# Designing a minibinder for a PTS EIIA type-1 domain

The target is a PTS EIIA type-1 domain-containing protein from Bacilli.

Target sequence: MGKGAAIVPTAAGRVVAPFNGKVETIFHTKHAIGLKSEQGTELLIHVGIDTVKLDGKYFTSHVQSGDLIQAGDVLIDFDIEGIQQEGYDVTTPVIVTNTNDFLHKLMRKQMERLQ

Starting binder sequence: MEYLGSVRIELDDGRKVRVQLFSMEEREDSNTVIFLALLRDKNDNIVGVIELRIRKNSDGTYNVKVSGEDEDEAKKVFKKLLEKFAPEYAKLVQ

A model of the two together, with the target as the first chain:
């Protein structure tokens, strides 16, 4: 069972590792990345809406599937202005994809009230 | 986002996937719901993601947008998911 939030990036277009763990999956289009923490939390970070259609344009990955990561590591850079100029929304869903074993409340609460 | 459940689906190309459905409502004043579905292979690797955005317009009509690498396939997948987990939205995907 999964829970999540949505982030609207405001400054740098950068996805950083929220925890220590590993990269489970990075899509070839680089717009989405699946992570697994050392504690077993699975997280999907999906940059933008409909951004799969950009086919990797405006996205740069610094990691590959299977890589070990530490909190704060830069995973993906993305060009907010370029994406928006093409007409795409940069709203970024962040989803915990295996919530039966893990709590998710902190992430949702923070994302809903960042204004 | 809330997890609504999962089903096993055979794609048009014969691949069999387990698909997890999530929903997210926009900000409190929004008339927009976003569905996101994750496709997983037999080893539970995420092999695809598809999106459905439904916005209710002020005149009561709906703006519906499906996104994915194969939008026709994504529509078929969402119809099955919504019929099971969110039937109030299933009719809007046509």
């Amino acid at each position: 069972m999964g829970k999540g939030a949505a982030i609207v990036p405001t400054a740098a277009g950068r996805v950083v590792a929220p925890f220590n763990g590993k990269v489970e999956t990075i899509f070839h289009t680089k717009h989405a990345i699946g992570l697994k923490s050392e504690q077993g939390t699975e997280l999907l970070i999906h940059v933008g809406i409909d951004t799969v259609k950009l086919d990797g344009k405006y996205f740069t990955s610094h990691v590959q599937s299977g890589d070990l990561i530490q909190a704060g590591d830069v995973l993906i850079d993305f060009d907010i202005e370029g994406i928006q100029q093409e007409g795409y929304d940069v709203t970024t869903p962040v989803i915990v994809t295996n919530t039966n074993d893990f709590l998710h409340k902190l992430m949702r609460k923070q994302m809903e009230r960042l204004q | 986002m809330e997890y609504l459940g999962s089903v096993r689906i055979e794609l048009d190309d014969g691949r069999k996937v387990r698909v997890q459905l999530f929903s997210m409502e926009e900000r409190e004043d929004s008339n927009t719901v976003i569905f996101l579905a994750l496709l997983r292979d037999k080893n539970d690797n995420i092999v695809g993601v598809i999106e459905l955005r439904i916005r209710k317009n002020s005149d009561g009509t709906y703006n519906v947008k499906v996104s994915g690498e194969d939008e026709d396939e994504a529509k078929k997948v969402f119809k099955k998911l919504l019929e099971k987990f969110a039937p109030e939205y299933a009719k809007l995907v046509q």

Every structure and change in binding described here comes from a computer prediction, not a measurement.

## Leu36→Tyr/Glu51→Ser

What happens when two binder strand positions become tyrosine and serine?

Prediction: This variant is a poorer predicted binder than the starting design, which remains the reference. Originally, Leu36 rests against the target's His46, Pro93 and Ile95, while Glu51 hydrogen-bonds to target His46 and the Asp50 backbone. The variant cannot be placed reliably on the target, so its contacts are unknown and neither mutation can be singled out.

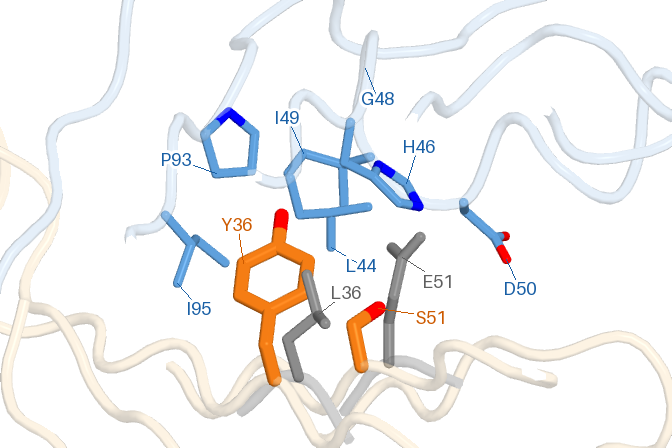
Leu36→Tyr/Glu51→Ser near target His46, Asp50, Pro93 and Ile95, with old side chains gray, new ones orange and target residues blue. Here and below, any dashes link polar atoms that lie close in one sampled model; the text counts only contacts that most of the models share.

## Glu2→Asp

How does a shorter acid near the binder's N-terminus fare?

Prediction: It is neither a better nor a poorer predicted binder, and the reference stands. Both side chains only graze target Gly2, so their length probably matters little.

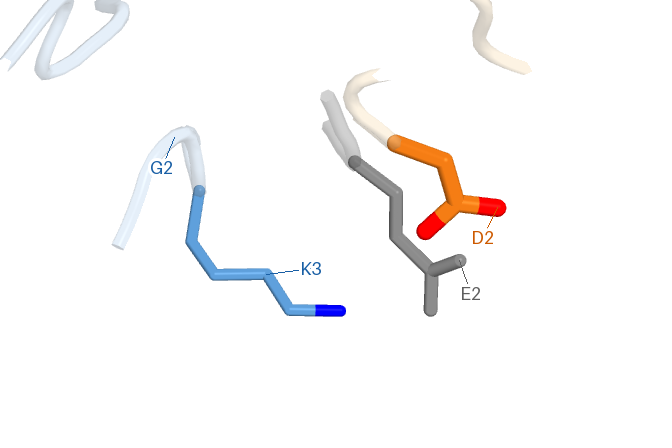
Glu2→Asp beside target Gly2 and Lys3.

## Ile46→Met

What does methionine do in place of this binder loop's isoleucine?

Prediction: It makes a better predicted binder, which becomes the reference. Ile46 leans on target Phe27, whereas Met46 lies against target Gly34 and forms a backbone hydrogen bond to target Thr25. A flexible, unbranched chain may reach the space that glycine leaves open. Binder Glu69 also gains contact with target His28.

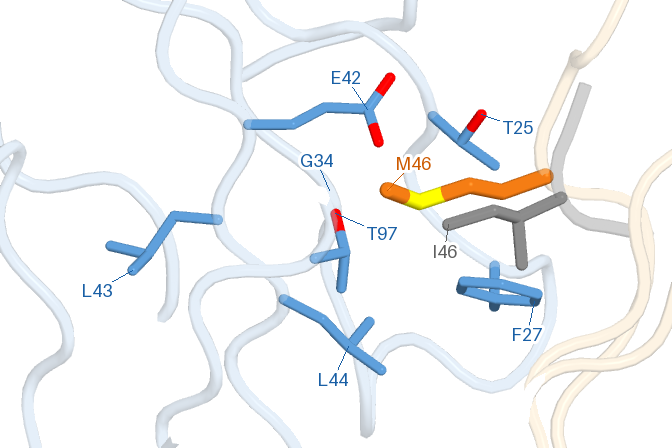
Ile46→Met among target Thr25, Phe27, Gly34 and Glu42.

## Glu26→Leu

What follows when a binder loop trades an acid for leucine?

Prediction: The result is a better predicted binder, and Leu26 joins Met46 in the reference. Glu26 sits near another negative charge, target Asp89. Leucine only brushes that residue, so relief from repulsion is a likelier cause than its own packing. Binder Met24 also picks up contact with target Pro93.

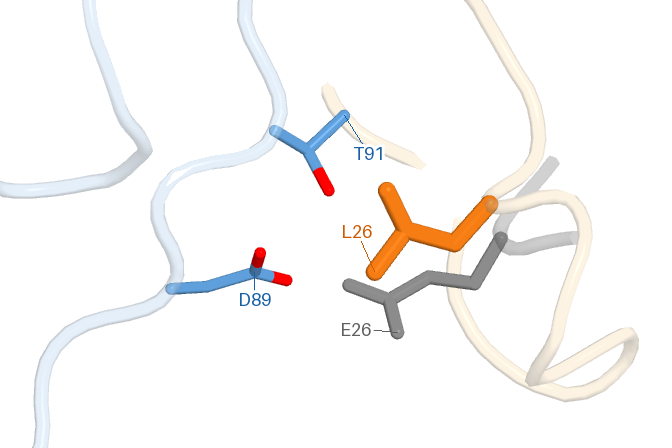
Glu26→Leu near target Asp89 and Thr91.

## Val7→Ala

What is the effect of a smaller side chain in the binder's first strand?

Prediction: Predicted binding is essentially unchanged, and Val7 stays. Neither residue touches the target consistently. Binder Tyr3 loses contact with target Gly2, at no evident cost.

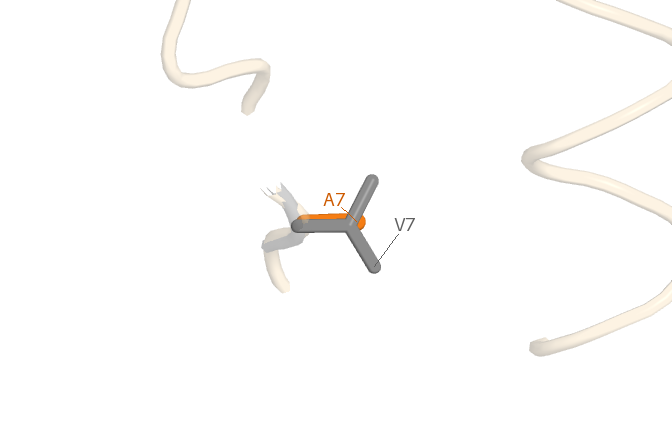
Val7→Ala, with no target residue close enough to draw.

## Glu69→Trp

How does tryptophan compare with glutamate in the loop before the binder's helix?

Prediction: Tryptophan gives a poorer predicted binder and is set aside. Glu69 touches and hydrogen-bonds to target His28, while Trp69 finds no lasting partner. This histidine appears to favor a hydrogen-bond acceptor over a bulky ring.

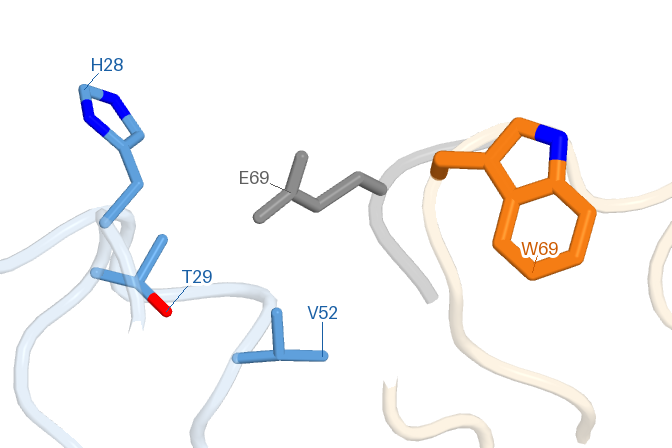
Glu69→Trp near target His28, Thr29 and Val52.

## Glu51→Lys

What comes of reversing a charge on the binder's fourth strand?

Prediction: The variant is a much poorer predicted binder, so Glu51 remains. Lysine keeps the contact with target Ile49 but loses glutamate's hydrogen bonds to target His46 and the Asp50 backbone. Although a positive charge might seem suited to the nearby aspartate, no salt bridge forms. The site probably needs an acceptor, which lysine's side chain cannot supply.

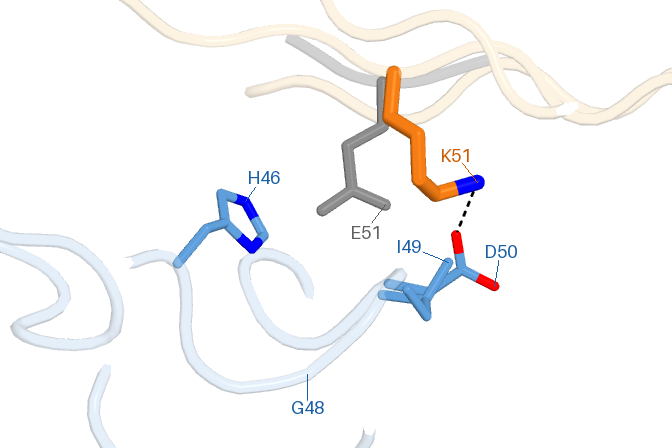
Glu51→Lys beside target His46, Ile49 and Asp50.

## Leu38→Ile

What happens when a leucine on the binder's third strand becomes its isomer?

Prediction: A poorer predicted binder results, and Leu38 is retained. Leucine packs against target Thr97; isoleucine touches both that residue and target Leu44. Meanwhile, binder Met46 exchanges contact with target Glu42 for Thr97. Branching nearer the backbone may disturb this neighboring methionine, though the contacts leave the cause uncertain.

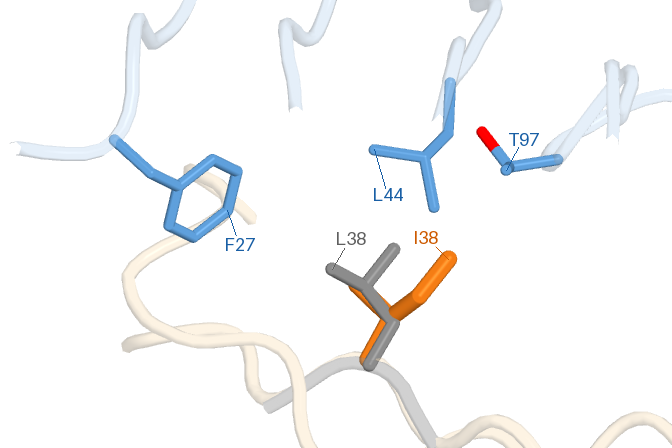
Leu38→Ile near target Phe27, Leu44 and Thr97.

## Met46→Gln

How does a polar side chain of similar length behave in this binder loop?

Prediction: Glutamine yields a far poorer predicted binder, leaving Met46 in place. The backbone hydrogen bond to target Thr25 survives, but methionine's packing against target Gly34 and Glu42 disappears. The backbone bond alone seems insufficient, and an amide may settle less readily here than a nonpolar chain.

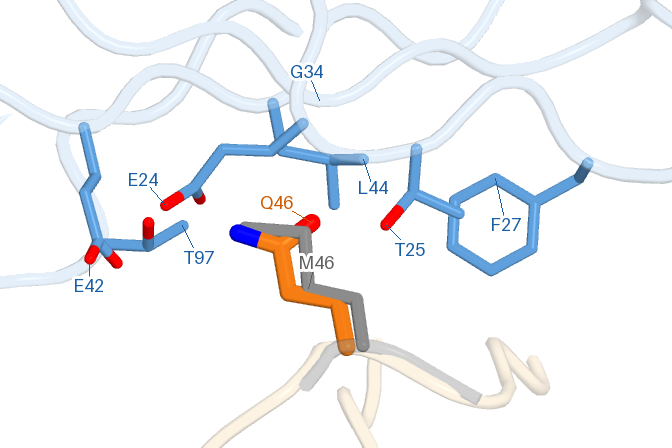
Met46→Gln among target Thr25, Gly34 and Glu42.

## Met46→Leu

What about leucine at the same binder position?

Prediction: This is a poorer predicted binder, and the reference holds. Leu46 preserves the bond to target Thr25 but rests on target Phe27 instead of Gly34 and Glu42. Binder Val49 also shifts from target His46 to Leu44. Being hydrophobic is apparently not enough without methionine's reach.

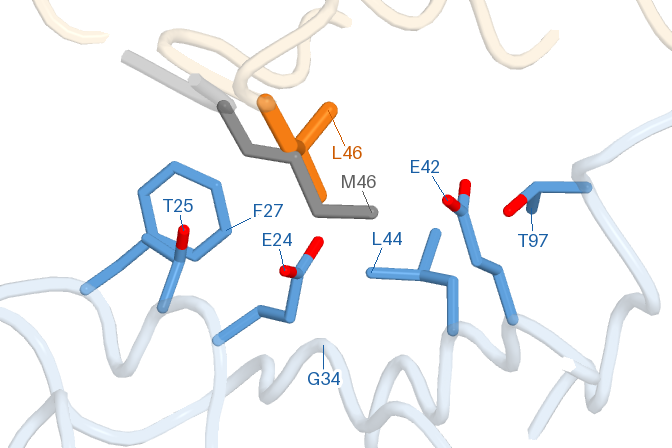
Met46→Leu among target Thr25, Phe27, Gly34 and Glu42.

## Leu36→Ile/Glu51→Lys

How do isoleucine and lysine fare together on neighboring binder strands?

Prediction: The pair makes a much poorer predicted binder and is dropped. Position 36 keeps target Ile95 but trades His46 for Pro93. Lys51 touches target His46 without hydrogen-bonding to it, and bonds to the backbone of target Ile49 instead of Asp50. Lysine alone already causes a large predicted loss, so isoleucine's share is unclear.

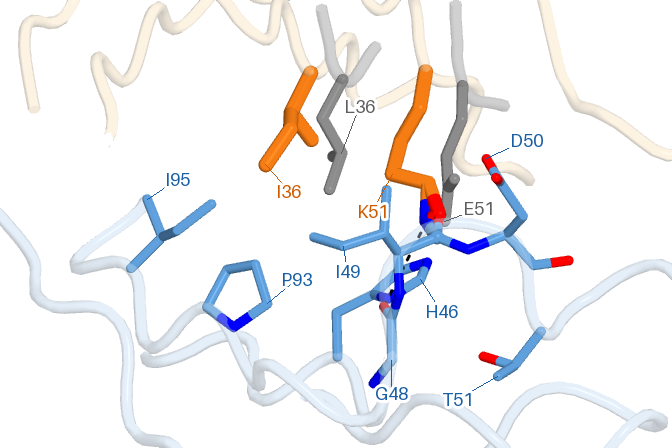
Leu36→Ile/Glu51→Lys near target His46, Ile49, Asp50, Pro93 and Ile95.

## Met46→Ile

What does the original isoleucine do now that the binder carries Leu26?

Prediction: The reversion is a far poorer predicted binder, so methionine stays. Ile46 returns to target Phe27, giving up the Thr25 hydrogen bond and the packing on Gly34 and Glu42. Binder Leu36 also loses target His46. This supports the inference that the site prefers a long, unbranched, nonpolar chain.

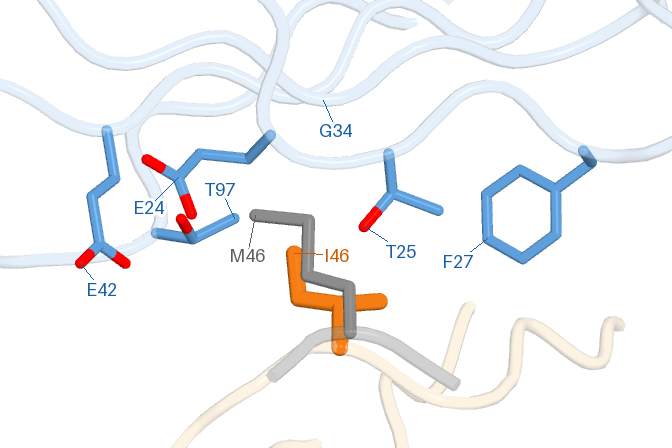
Met46→Ile among target Thr25, Phe27, Gly34 and Glu42.

## Met46→Leu/Arg53→Trp

What happens when leucine in the binder loop accompanies tryptophan on the fourth strand?

Prediction: Together they give a much poorer predicted binder, and neither is kept. Leu46 again swaps target Gly34 and Glu42 for Phe27. Arg53 has no consistent partner in this reference, and Trp53 only skims target Ile49. The loss exceeds that of leucine alone, suggesting an added cost from tryptophan that its own contacts do not explain.

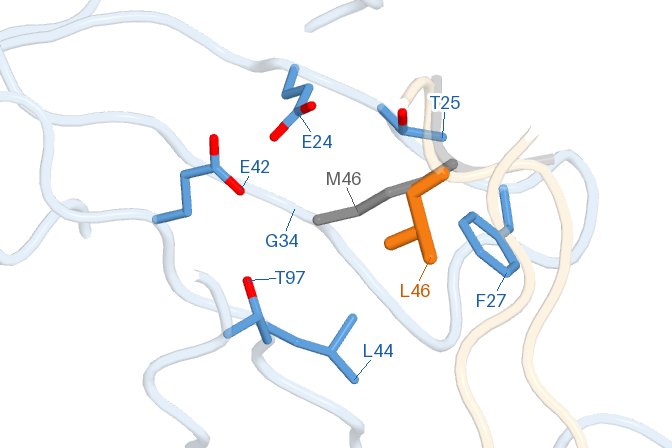
Met46→Leu near target Thr25, Phe27, Gly34 and Glu42.

## Leu36→Phe

How does an aromatic ring perform at this position on the binder's third strand?

Prediction: Phenylalanine produces a better predicted binder and enters the reference. Leu36 touches target His46 and Ile95; Phe36 covers both and Pro93 as well. Leucine also reaches Pro93 in several poorer variants, so the gain probably reflects the broad ring's fit across the whole patch. Binder Tyr3 loses target Met1 and Gly2.

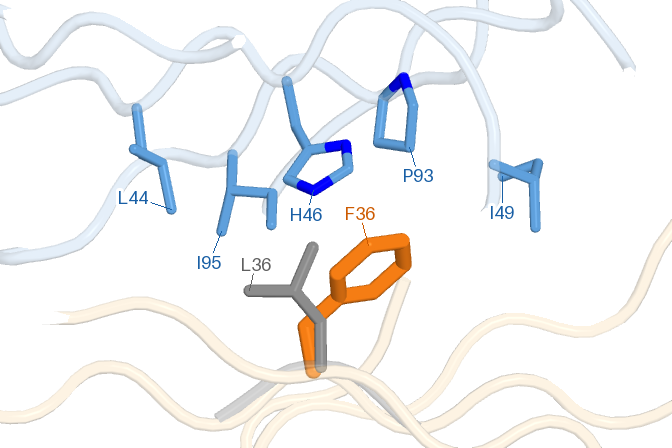
Leu36→Phe against target His46, Pro93 and Ile95.

## Arg27→Pro/Gly68→Ala

What do proline and alanine do in two separate binder loops?

Prediction: The variant is a better predicted binder, and both mutations carry forward. Arg27 has no steady partner, while Pro27 lightly touches target Ala6 and Thr91. Ala68, like the glycine before it, just grazes target Val52. Binder Ser67 gains packing on target Lys53, and binder Met46 loses packing on target Thr25. Both substitutions could stiffen their loops, but the faint contacts explain little, and neither earns the credit alone.

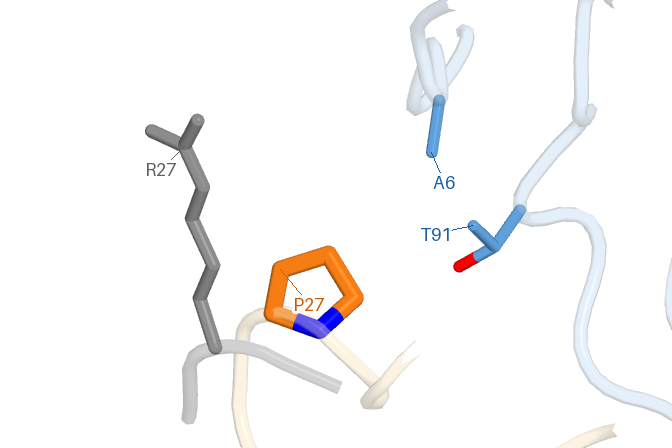
Arg27→Pro near target Ala6 and Thr91.

## Ile50→Asn

What follows when a hydrophobic residue on the binder's fourth strand turns polar?

Prediction: It is about as good a predicted binder as the reference, which keeps Ile50. Neither side chain engages the target steadily. In a strand, successive side chains point opposite ways, so this one probably faces away while binder Val49 and Glu51 meet the target.

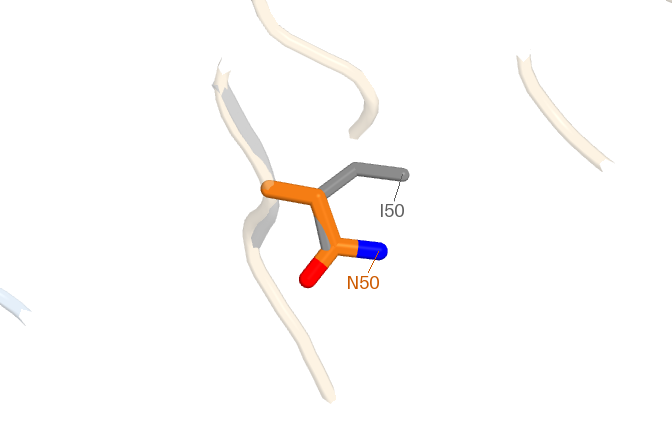
Ile50→Asn, with no target residue within drawing range.

## Val49→His/Arg53→Tyr

How does the binder respond to two rings on that strand?

Prediction: It becomes a far poorer predicted binder, and both mutations are discarded. Val49 packs against target Phe27 and His46. His49 keeps Phe27 but leaves His46 for Ala32 and His31, hydrogen-bonding to the latter. Arg53 forms a salt bridge with target Asp50 in the current reference; Tyr53 instead touches target Ile49 and bonds to the Asp50 backbone, while binder Glu51 loses its bond there. The new contacts seemingly fail to repay the lost ones, though either mutation could be responsible.

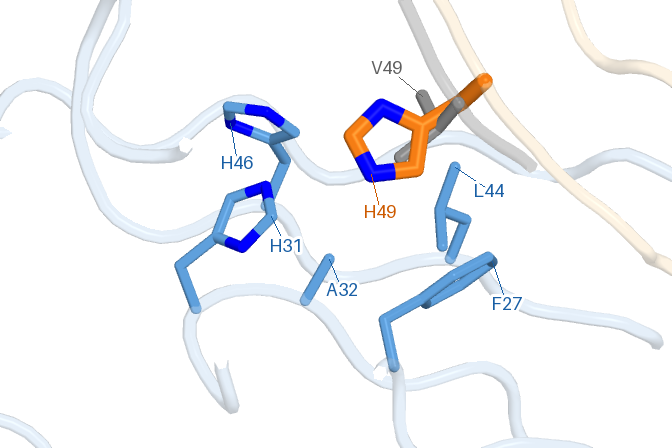
Val49→His near target Phe27, His31, Ala32 and His46.

## Leu38→Gln

What is the effect of an amide at this binder strand position?

Prediction: Glutamine makes a much poorer predicted binder, so leucine remains. Both touch target Thr97, but a polar group may sit badly near target Phe27 and Leu44. Elsewhere, binder Asp44 approaches the like-charged target Glu42, and binder Arg53 loses its salt bridge with target Asp50.

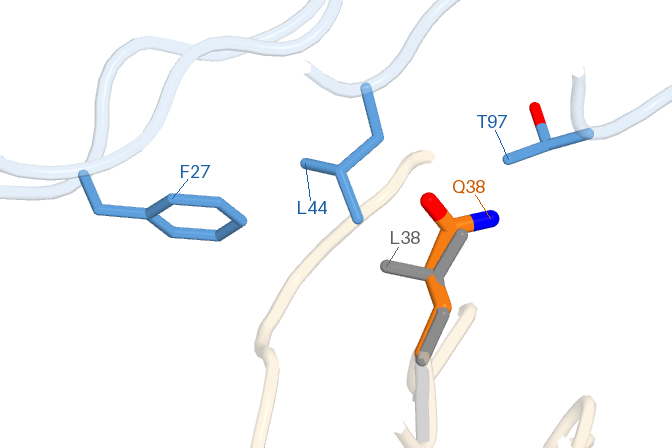
Leu38→Gln near target Phe27, Leu44 and Thr97.

## Gly5→Asn/Leu38→Tyr

What happens when two binder strand residues both grow larger?

Prediction: The outcome is a far poorer predicted binder, and the reference is unchanged. Gly5 has no stable contact, whereas Asn5 brushes target Thr97, Thr99, Asp101 and Leu103. Tyr38 adds target Leu44 to leucine's contact with Thr97. The binder shifts position, gaining contacts with target Phe102 and Leu103 while its Met1 loses target Lys3 and Gly4. Added bulk at either site may force the move.

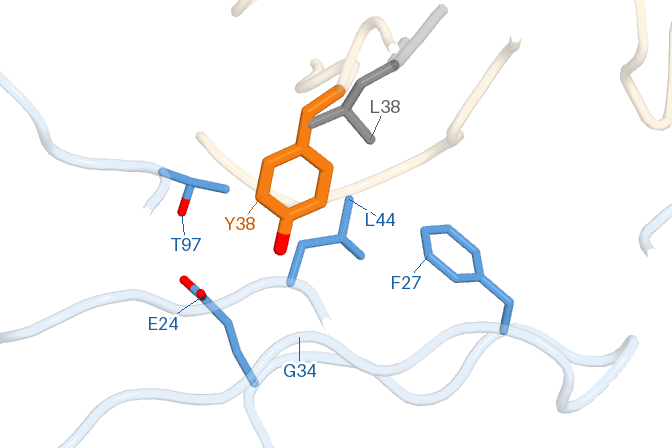
Leu38→Tyr near target Phe27, Gly34, Leu44 and Thr97.

## The resulting design

The best design carries Glu26→Leu/Arg27→Pro/Leu36→Phe/Ile46→Met/Gly68→Ala. It is a far better predicted binder than the start, with a confidently modelled interface.

Final binder sequence: MEYLGSVRIELDDGRKVRVQLFSMELPEDSNTVIFFALLRDKNDNMVGVIELRIRKNSDGTYNVKVSAEDEDEAKKVFKKLLEKFAPEYAKLVQ

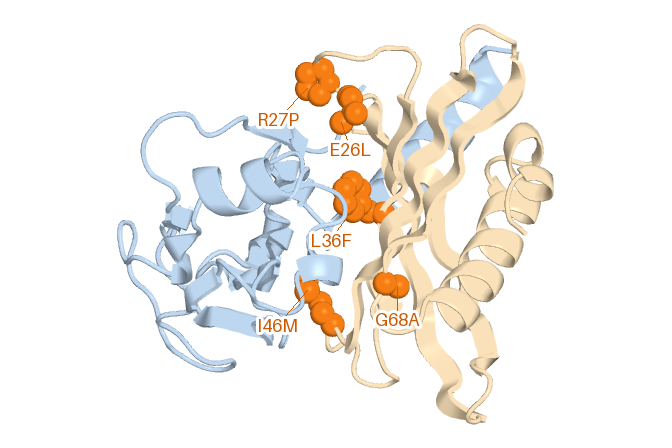
The whole final complex, with the target pale blue, the binder pale orange and side chains that differ from the start as orange spheres.

## What does this target want from a binder?

The predictions favor a closely fitted nonpolar center: binder Phe36 across target His46, Pro93 and Ile95, Leu38 against target Thr97, and the unbranched Met46 over target Gly34 and Glu42. Binder Phe22, Met24, Ile34 and Val49 extend this surface, though none is varied alone.

Around it, they favor hydrogen-bond acceptors facing the target's histidines, with binder Glu51 at His46 and Glu69 at His28. The modelled interface also pairs binder Arg40 with target Glu42, binder Arg53 and Lys65 with target Asp50, and binder Glu71 with target Lys53. Binder Pro27 and Ala68 are favored as a pair, while positions 2, 7 and 50 tolerate the substitutions tried.

The predictions argue against an acid at binder position 26 near target Asp89, lysine at 51, tryptophan at 69, branched or polar replacements for Met46, and isoleucine or glutamine in place of Leu38.